The target is a YwbE family protein: MDGKTRSNIYPGLEVDIILKKDQRSGERTRGFVKDLLTKAPFHHRGIKVRLEDGQIGRVIEIFEED

The starting binder is a nanobody: QVQLVESGGGLVQPGGSLRLSCAASGFTFADYPHYTLGWFRQAPGQGLEAVAAISLADDSTYYADSVKGRFTISRDNSKNTLYLQMNSLRAEDTAVYYCAAEDDDDETDEPSTMYWGQGTLVTVSS

This is the structural model for those sequences.
């Protein structure tokens, strides 16, 4: 599932994000969502989130368990 | 200074159509591709609901499930105006509709900035 739709993203969700520093490389960072920084319902590059470890980036993949 | 002014609201019968407009100033759609524009609504006694959005970068769109197939978001760069075409209107669509713009910059770790219009009332009633 892509990360472009805000309503699909909530605290505790496991995601891959692209950090600001990794935007050219596309390197992914895995973590759990703490809160959402994008306020609109949609962003074409992915919703900006903060992970529980404090890292910030755009969600490019959502890993729904269960 | 960013300003958004909605128009086109009014009273309409169920099954009818209405087109909302949002005139933007303080930025241009052509020069600000990183903005996302959208429509929100608030029915009496309810919270704010996202209705539709469009990316100025690539025209990709979002629609709430409650409006898919009935509402169409669009924009006209030459008029610097965002539109919401609302067809097959239902009583449940009664709400104040707000135009919004989001500046969600890739270059910062800050929360996005939202700019809001004052709203236009849409009433769907017999």
């Amino acid at each position: 599932m892509d990360g472009k739709t805000r309503s699909n993203i909530y605290p505790g969700l496991e995601v891959d994000i692209i950090l600001k520093k990794d935007q050219r490389s596309g390197e992914r960072t895995r973590g759990f969502v703490k809160d959402l920084l994008t306020k609109a319902p949609f962003h074409h590059r992915g919703i900006k989130v903060r992970l529980e470890d404090g890292q910030i980036g755009r969600v490019i993949e959502i890993f729904e368990e269960d | 200074q960013v300003q958004l002014v909605e128009s086109g609201g009014g009273l309409v019968q169920p099954g009818g159509s209405l087109r909302l407009s949002c005139a933007a100033s303080g930025f241009t759609f052509a020069d600000y591709p990183h903005y996302t524009l959208g429509w929100f609504r608030q029915a009496p006694g309810q919270g704010l609901e996202a209705v539709a959005a469009i990316s100025l970068a690539d025209d990709s769109t979002y629609y709430a499930d409650s409006v898919k197939g009935r509402f169409t978001i669009s924009r006209d760069n030459s008029k610097n105006t965002l539109y919401l075409q609302m067809n097959s209107l239902r009583a449940e669509d009664t709400a104040v509709y707000y135009c919004a713009a989001e500046d969600d910059d890739d270059e910062t770790d800050e929360p996005s900035t939202m700019y809001w219009g004052q709203g236009t009332l849409v009433t769907v009633s017999s």

The site centers on a target loop running from Leu37 to Arg45, together with the strand residues Lys48, Ile56 and Arg58. The nanobody's CDR2 and framework meet target Pro41, Phe42 and His44, while its acidic CDR3 bonds to the loop's backbone and pairs with target Arg45, Lys48 and Arg58. Numbering is sequential along each chain and follows no antibody scheme. All structures and binding effects here are computed, with none measured experimentally. Each trial makes replacements in the template, the best binder design so far.

What do T61V, Y62L and T108N do, where Thr61 grazes target Phe42, Tyr62 rests on target Thr5, Pro41 and Phe42, and Thr108's backbone bonds to target Lys48? The variant is expected to be a weaker binder. All three positions keep their partners, though binder Glu110 loses its bond to target Lys48. Leucine may cover the proline and phenylalanine rings less well than an aromatic side chain.

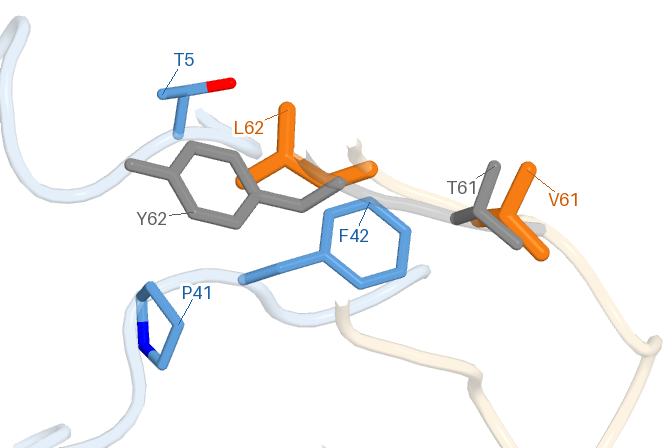
Y62L and T61V are shown near target Thr5, Pro41 and Phe42, with old side chains gray, new ones orange and target residues blue. Only one of the repeated predictions is pictured each time, with dashes for its possible hydrogen bonds; a bond that most other predictions lack is treated as absent in the text.

What if Y62L, at that same patch, comes with S55H, replacing a serine hydrogen-bonded to target His44? The design is far less likely to bind, by the model. No reliable pose emerges; histidine may crowd target His44, but its effect cannot be separated from leucine's.

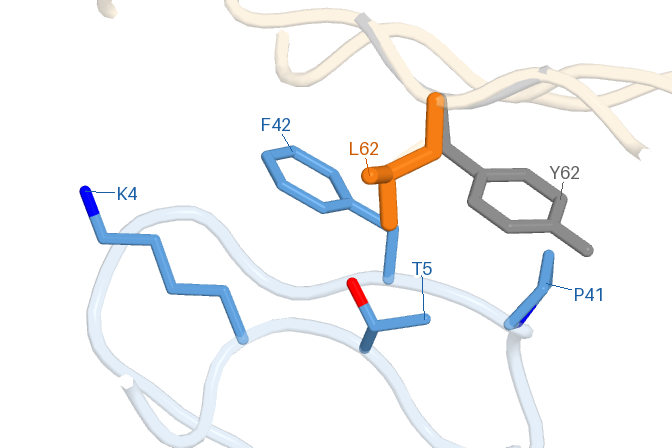
Y62L is overlaid on the template's pose near target Thr5, Pro41 and Phe42.

How do S60R, T61I and D106W fare, given that Ser60 and Thr61 lie by target Phe42 and Asp106 forms salt bridges with target Arg45 and Arg58? They come out far behind in the prediction. The binder cannot be placed with confidence, so added bulk and a less negative charge are only possible causes.

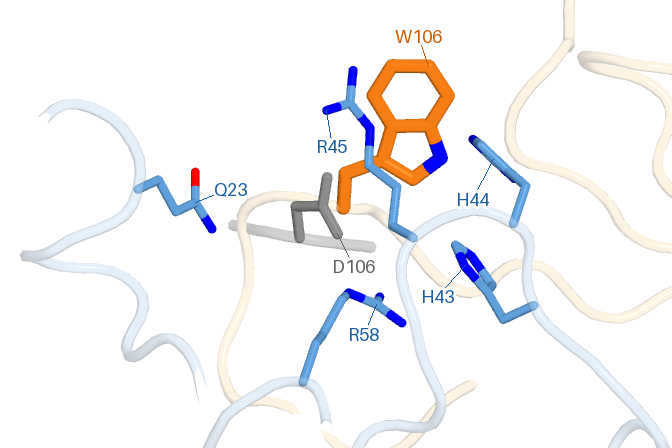
D106W is shown with target His43, His44, Arg45 and Arg58.

What follows from S60F, E102D and E107K, where Ser60 touches target Phe42, Glu102 bonds to the backbone of target Lys39 and Ala40, and Glu107 skims target Lys20? The set is predicted to stabilize the complex and becomes the template. Binder Asp102 keeps both bonds and adds packing against target Lys39, while Phe60 stays on target Phe42. Binder Thr36 and Ala53 now reach target Ala40 and Pro41, respectively. The shorter acid may let the loop settle closer, although no replacement is tested alone.

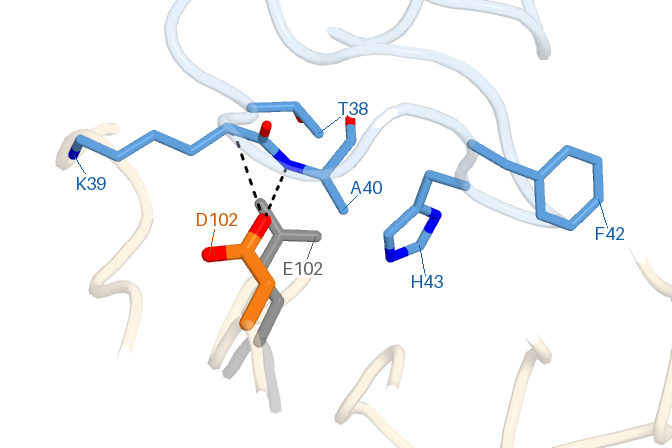
E102D is shown beside target Thr38, Lys39 and Ala40.

What about Y62I, T108E and P111F, which alter the tyrosine on target Thr5, Pro41 and Phe42, the threonine bonded to target Lys48, and the proline against target Leu37? The variant is expected to be a much weaker binder. Phe111 adds contact with target Lys39, but Ile62 retains only target Thr5 and Glu108 loses the backbone bond. Uncovering target Pro41 and Phe42 plausibly contributes.

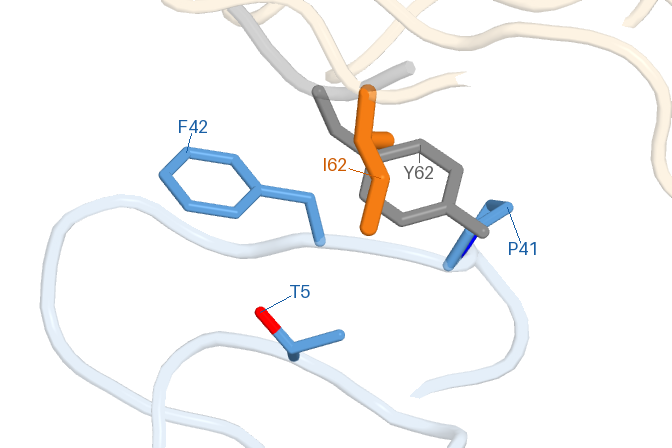
Y62I is shown with target Thr5, Pro41 and Phe42.

What happens with D104T and S112F, when Asp104 pairs with target Lys48 and Arg58 and Ser112 bonds to the backbone of target Leu37 and Lys39? The pair is predicted to be very harmful. There is no dependable structure to inspect, but threonine cannot form salt bridges, and phenylalanine may not fit so near the target's main chain.

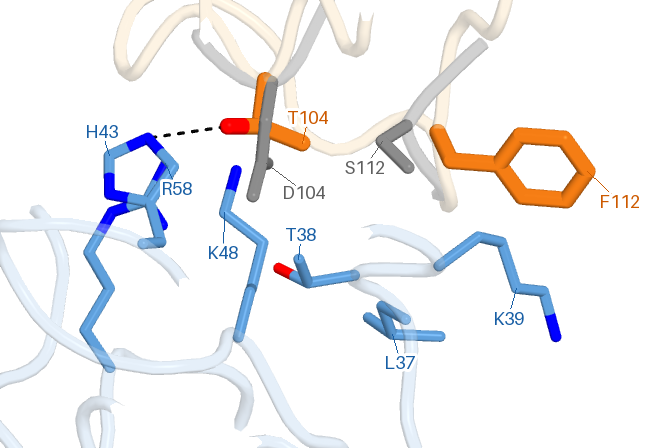
D104T and S112F are shown among target Leu37, Lys39, Lys48 and Arg58.

How do Y62W and D106Y compare with a tyrosine over target Pro41 and Phe42 and an aspartate paired with target Arg45 and Arg58? The variant is expected to be a stronger binder and becomes the template. Binder Trp62 keeps the same partners. Tyr106 gives up the salt bridges, lies against target His43, His44 and Arg45, and hydrogen-bonds to His44. Broader aromatic packing may outweigh the lost charge pairs, though either replacement could supply the gain.

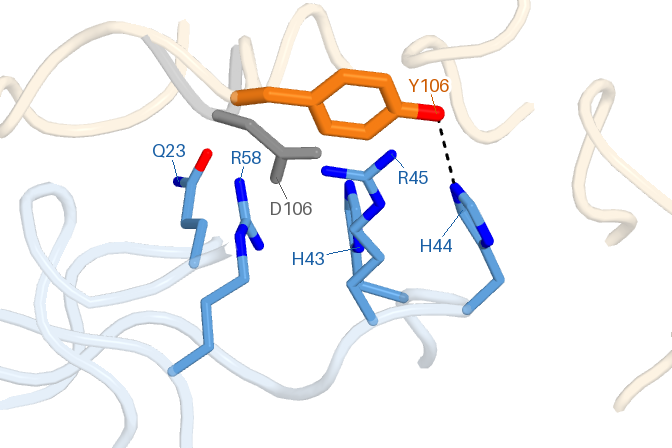
D106Y is shown with target His43, His44, Arg45 and Arg58.

What comes of D102E and S112Q, at two residues that grip the target backbone between Leu37 and Ala40? By the model, the design is far less likely to bind, and its pose is unresolved. Since the starting binder docks with Glu102, suspicion falls more on Gln112, which may be too long for serine's place.

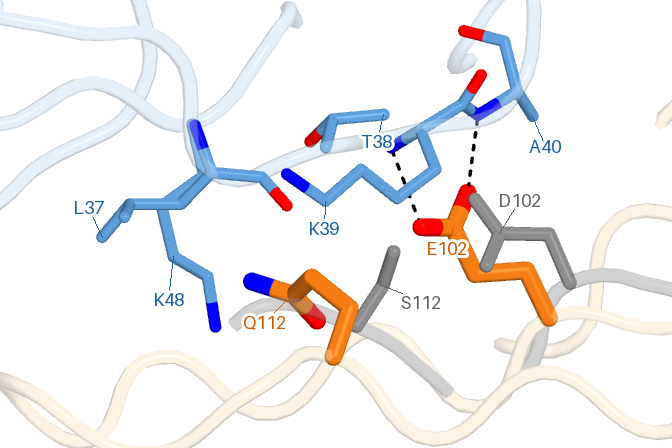
D102E and S112Q are shown along target Leu37, Thr38, Lys39 and Ala40.

Where do T36V, A57S and E110Q lead, when Thr36 bonds to the backbone of target Phe42, Ala57 touches target His44, and Glu110's backbone bonds to target Lys48? They come out behind in the prediction. Ser57 gains a hydrogen bond to target His44 and binder Gln110 keeps its bond, but binder Val36 has no hydroxyl to offer. That loss, along with several CDR3 contacts, may account for the decline.

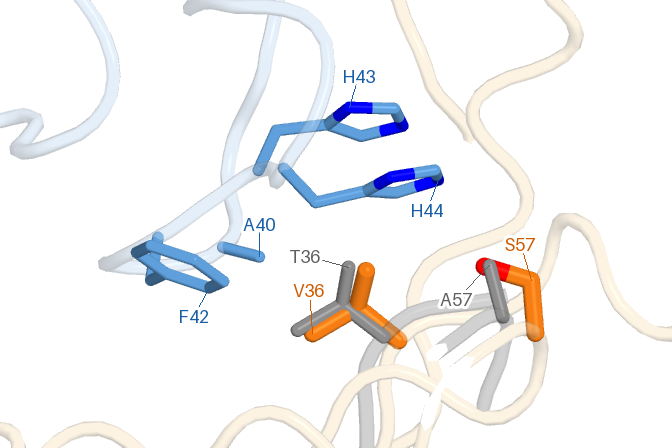
T36V and A57S are shown near target Ala40, Phe42 and His44.

What is the effect of F60L and D109F, replacing residues that lean on target Phe42 and Ile56, respectively? They are predicted to destabilize the complex greatly. With no trustworthy pose, contacts cannot explain why, though a large ring at binder position 109 might disturb the shape of CDR3.

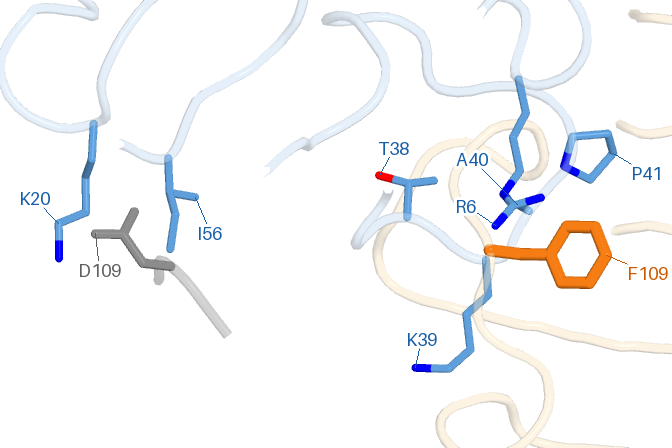
D109F is overlaid on the template's pose, with target Lys20, Thr38 and Ile56 among the residues drawn.

What do L56A, F60S and T61N bring, given that only Phe60 has a steady partner, target Phe42? The design comes out ahead in the prediction and is the new template. Binder Ser60 still touches target Phe42, Asn61 brushes it, and Thr36 now packs against it, while Ala56 makes no lasting contact. These small shifts do not clearly explain the gain, but position 60 evidently needs no ring.

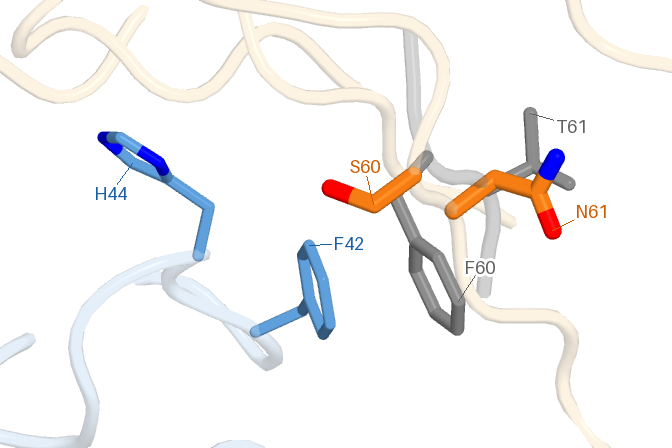
F60S and T61N are shown beside target Phe42 and His44.

How does the design respond to D58L, D104Y and Y106E, where Asp58 grazes target His44, Asp104 bonds to target Thr38, Lys48 and Arg58, and Tyr106 covers target His43 and Arg45? It is expected to be a much weaker binder. Leu58 meets target His44 and Glu106 pairs with target Arg45 and Arg58, but binder Tyr104 forfeits aspartate's salt bridges and its bond to target Thr38. An acid at 106 apparently cannot make up for the combined losses.

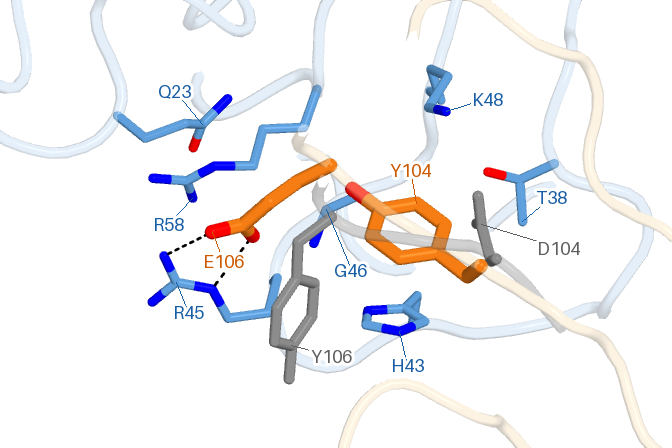
Y106E and D104Y are shown with target Thr38, His43, Arg45, Lys48 and Arg58.

What about D58T and E110D, at one residue on the fringe of target His44 and another whose backbone bonds to target Lys48? The pair is predicted to be harmful. Both contacts persist, but binder Thr36 and Ala57 stop packing against target Phe42 and His44, respectively, which suggests an indirect shift in how the loops sit.

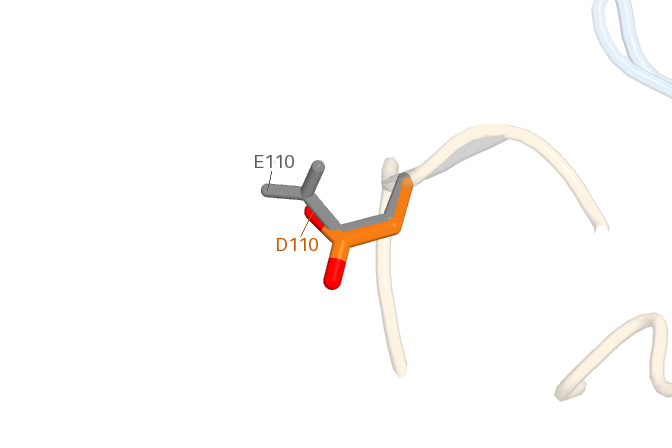
E110D is shown with no target residue near enough to draw.

What results from P33Q and M114W, when Pro33 only just reaches target His44 and Met114 lies on target Lys39 and Ala40? The variant falls far behind in the prediction. Binder Gln33 remains peripheral and Trp114 extends to target Pro41, but binder Ala53 loses that proline and Asp102 loses its hold on target Lys39. The bulky indole may displace useful neighbors.

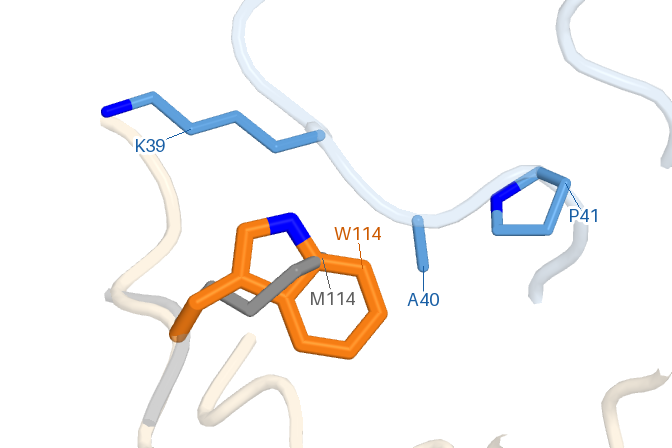
M114W is shown against target Lys39, Ala40 and Pro41.

How do D58A and Y106L fare, replacing the aspartate near target His44 and the tyrosine hydrogen-bonded to it? The design is less likely to bind, by the model. Ala58 touches target His44, and Leu106 rests on target Arg45 and Arg58 but loses both histidines. Hydrophobic bulk alone seems a poor substitute for tyrosine's ring and hydroxyl.

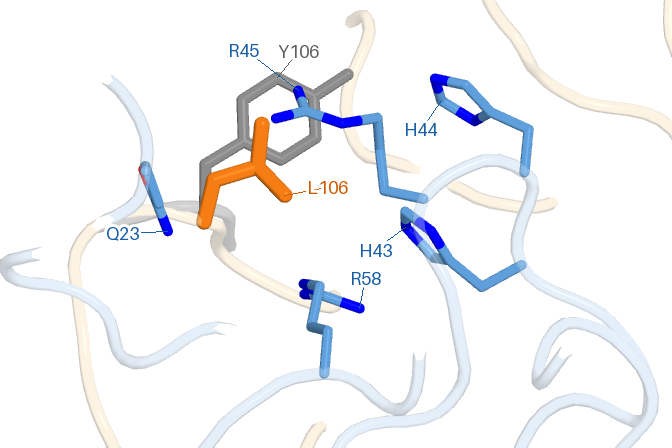
Y106L is shown with target His43, His44, Arg45 and Arg58.

What happens with W62Y, Y106D and S112G, where Trp62 covers target Pro41 and Phe42, Tyr106 engages target His43 through Arg45, and Ser112 bonds to target Leu37 and Lys39? The set is predicted to destabilize the complex. Binder Tyr62 still covers its patch, Asp106 trades the histidine contacts for salt bridges, and Gly112 keeps only the main-chain bond to target Leu37. Reduced aromatic packing is a likely cost.

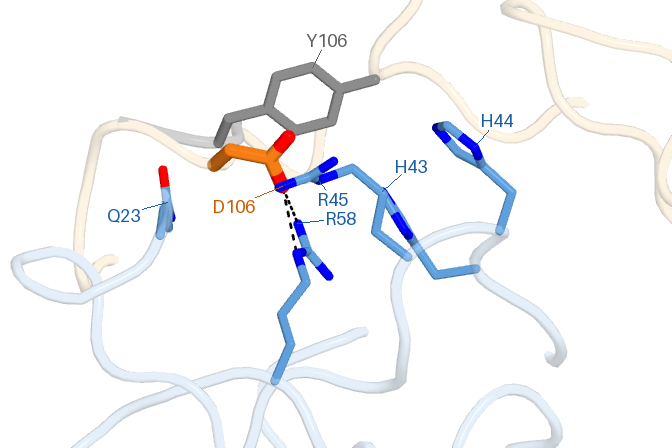
Y106D is shown near target Gln23, His43, His44, Arg45 and Arg58.

And what do W62Y and Y106D do at those same contacts if binder Ser112 stays? The variant is expected to be a much weaker binder than the template. Asp106 again pairs with target Arg45 and Arg58, but here also loses its backbone bond to target Gln23. This supports the value of binder Trp62 and Tyr106 as a pair. Because the drop is smaller with Gly112, glycine seems tolerated, even helpful, in this background, so small size may matter more there than a hydroxyl.

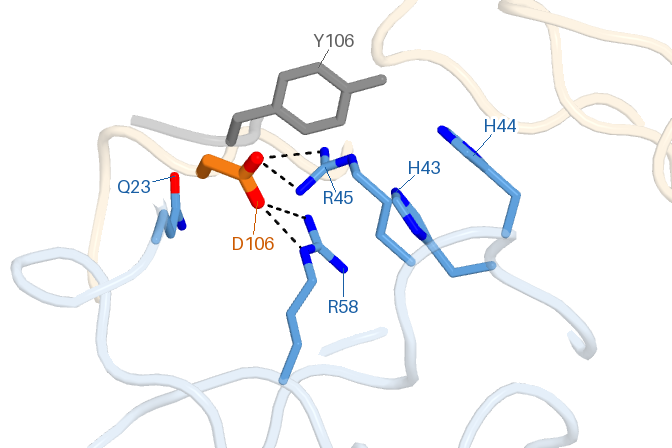
Y106D is shown with target Gln23, Arg45 and Arg58 and the neighboring histidines.

The best design overall carries L56A, T61N, Y62W, E102D, D106Y and E107K, with position 60 back at serine. It comes out far ahead of the start in the prediction and has a confidently modelled interface: QVQLVESGGGLVQPGGSLRLSCAASGFTFADYPHYTLGWFRQAPGQGLEAVAAISAADDSNWYADSVKGRFTISRDNSKNTLYLQMNSLRAEDTAVYYCAADDDDYKTDEPSTMYWGQGTLVTVSS

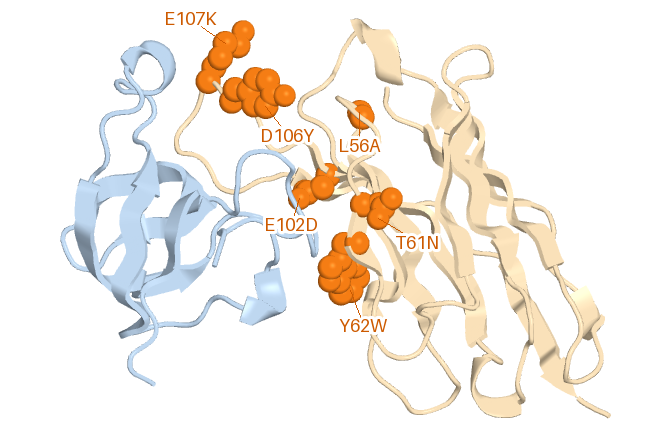
The final complex is shown with the target pale blue, the binder pale orange and side chains that differ from the start as orange spheres.

Against this target, the predictions favor a binder that combines aromatic packing with short polar side chains. They prefer tryptophan at binder position 62, over target Pro41 and Phe42, together with tyrosine at 106, against target His43, His44 and Arg45. Binder Asp104 supplies the charge for target Lys48 and Arg58, while binder Thr36, Asp102 and a small residue at 112 hold the target loop's backbone. Serine suffices at binder position 60, and methionine suits 114.

The predictions disfavor aliphatic residues at binder position 62, loss of the acid at 104, an acid, leucine or tryptophan at 106, and added bulk at 55, 109, 111, 112 or 114. Since the replacements come in groups, these preferences are firmer for the combinations than for any single position.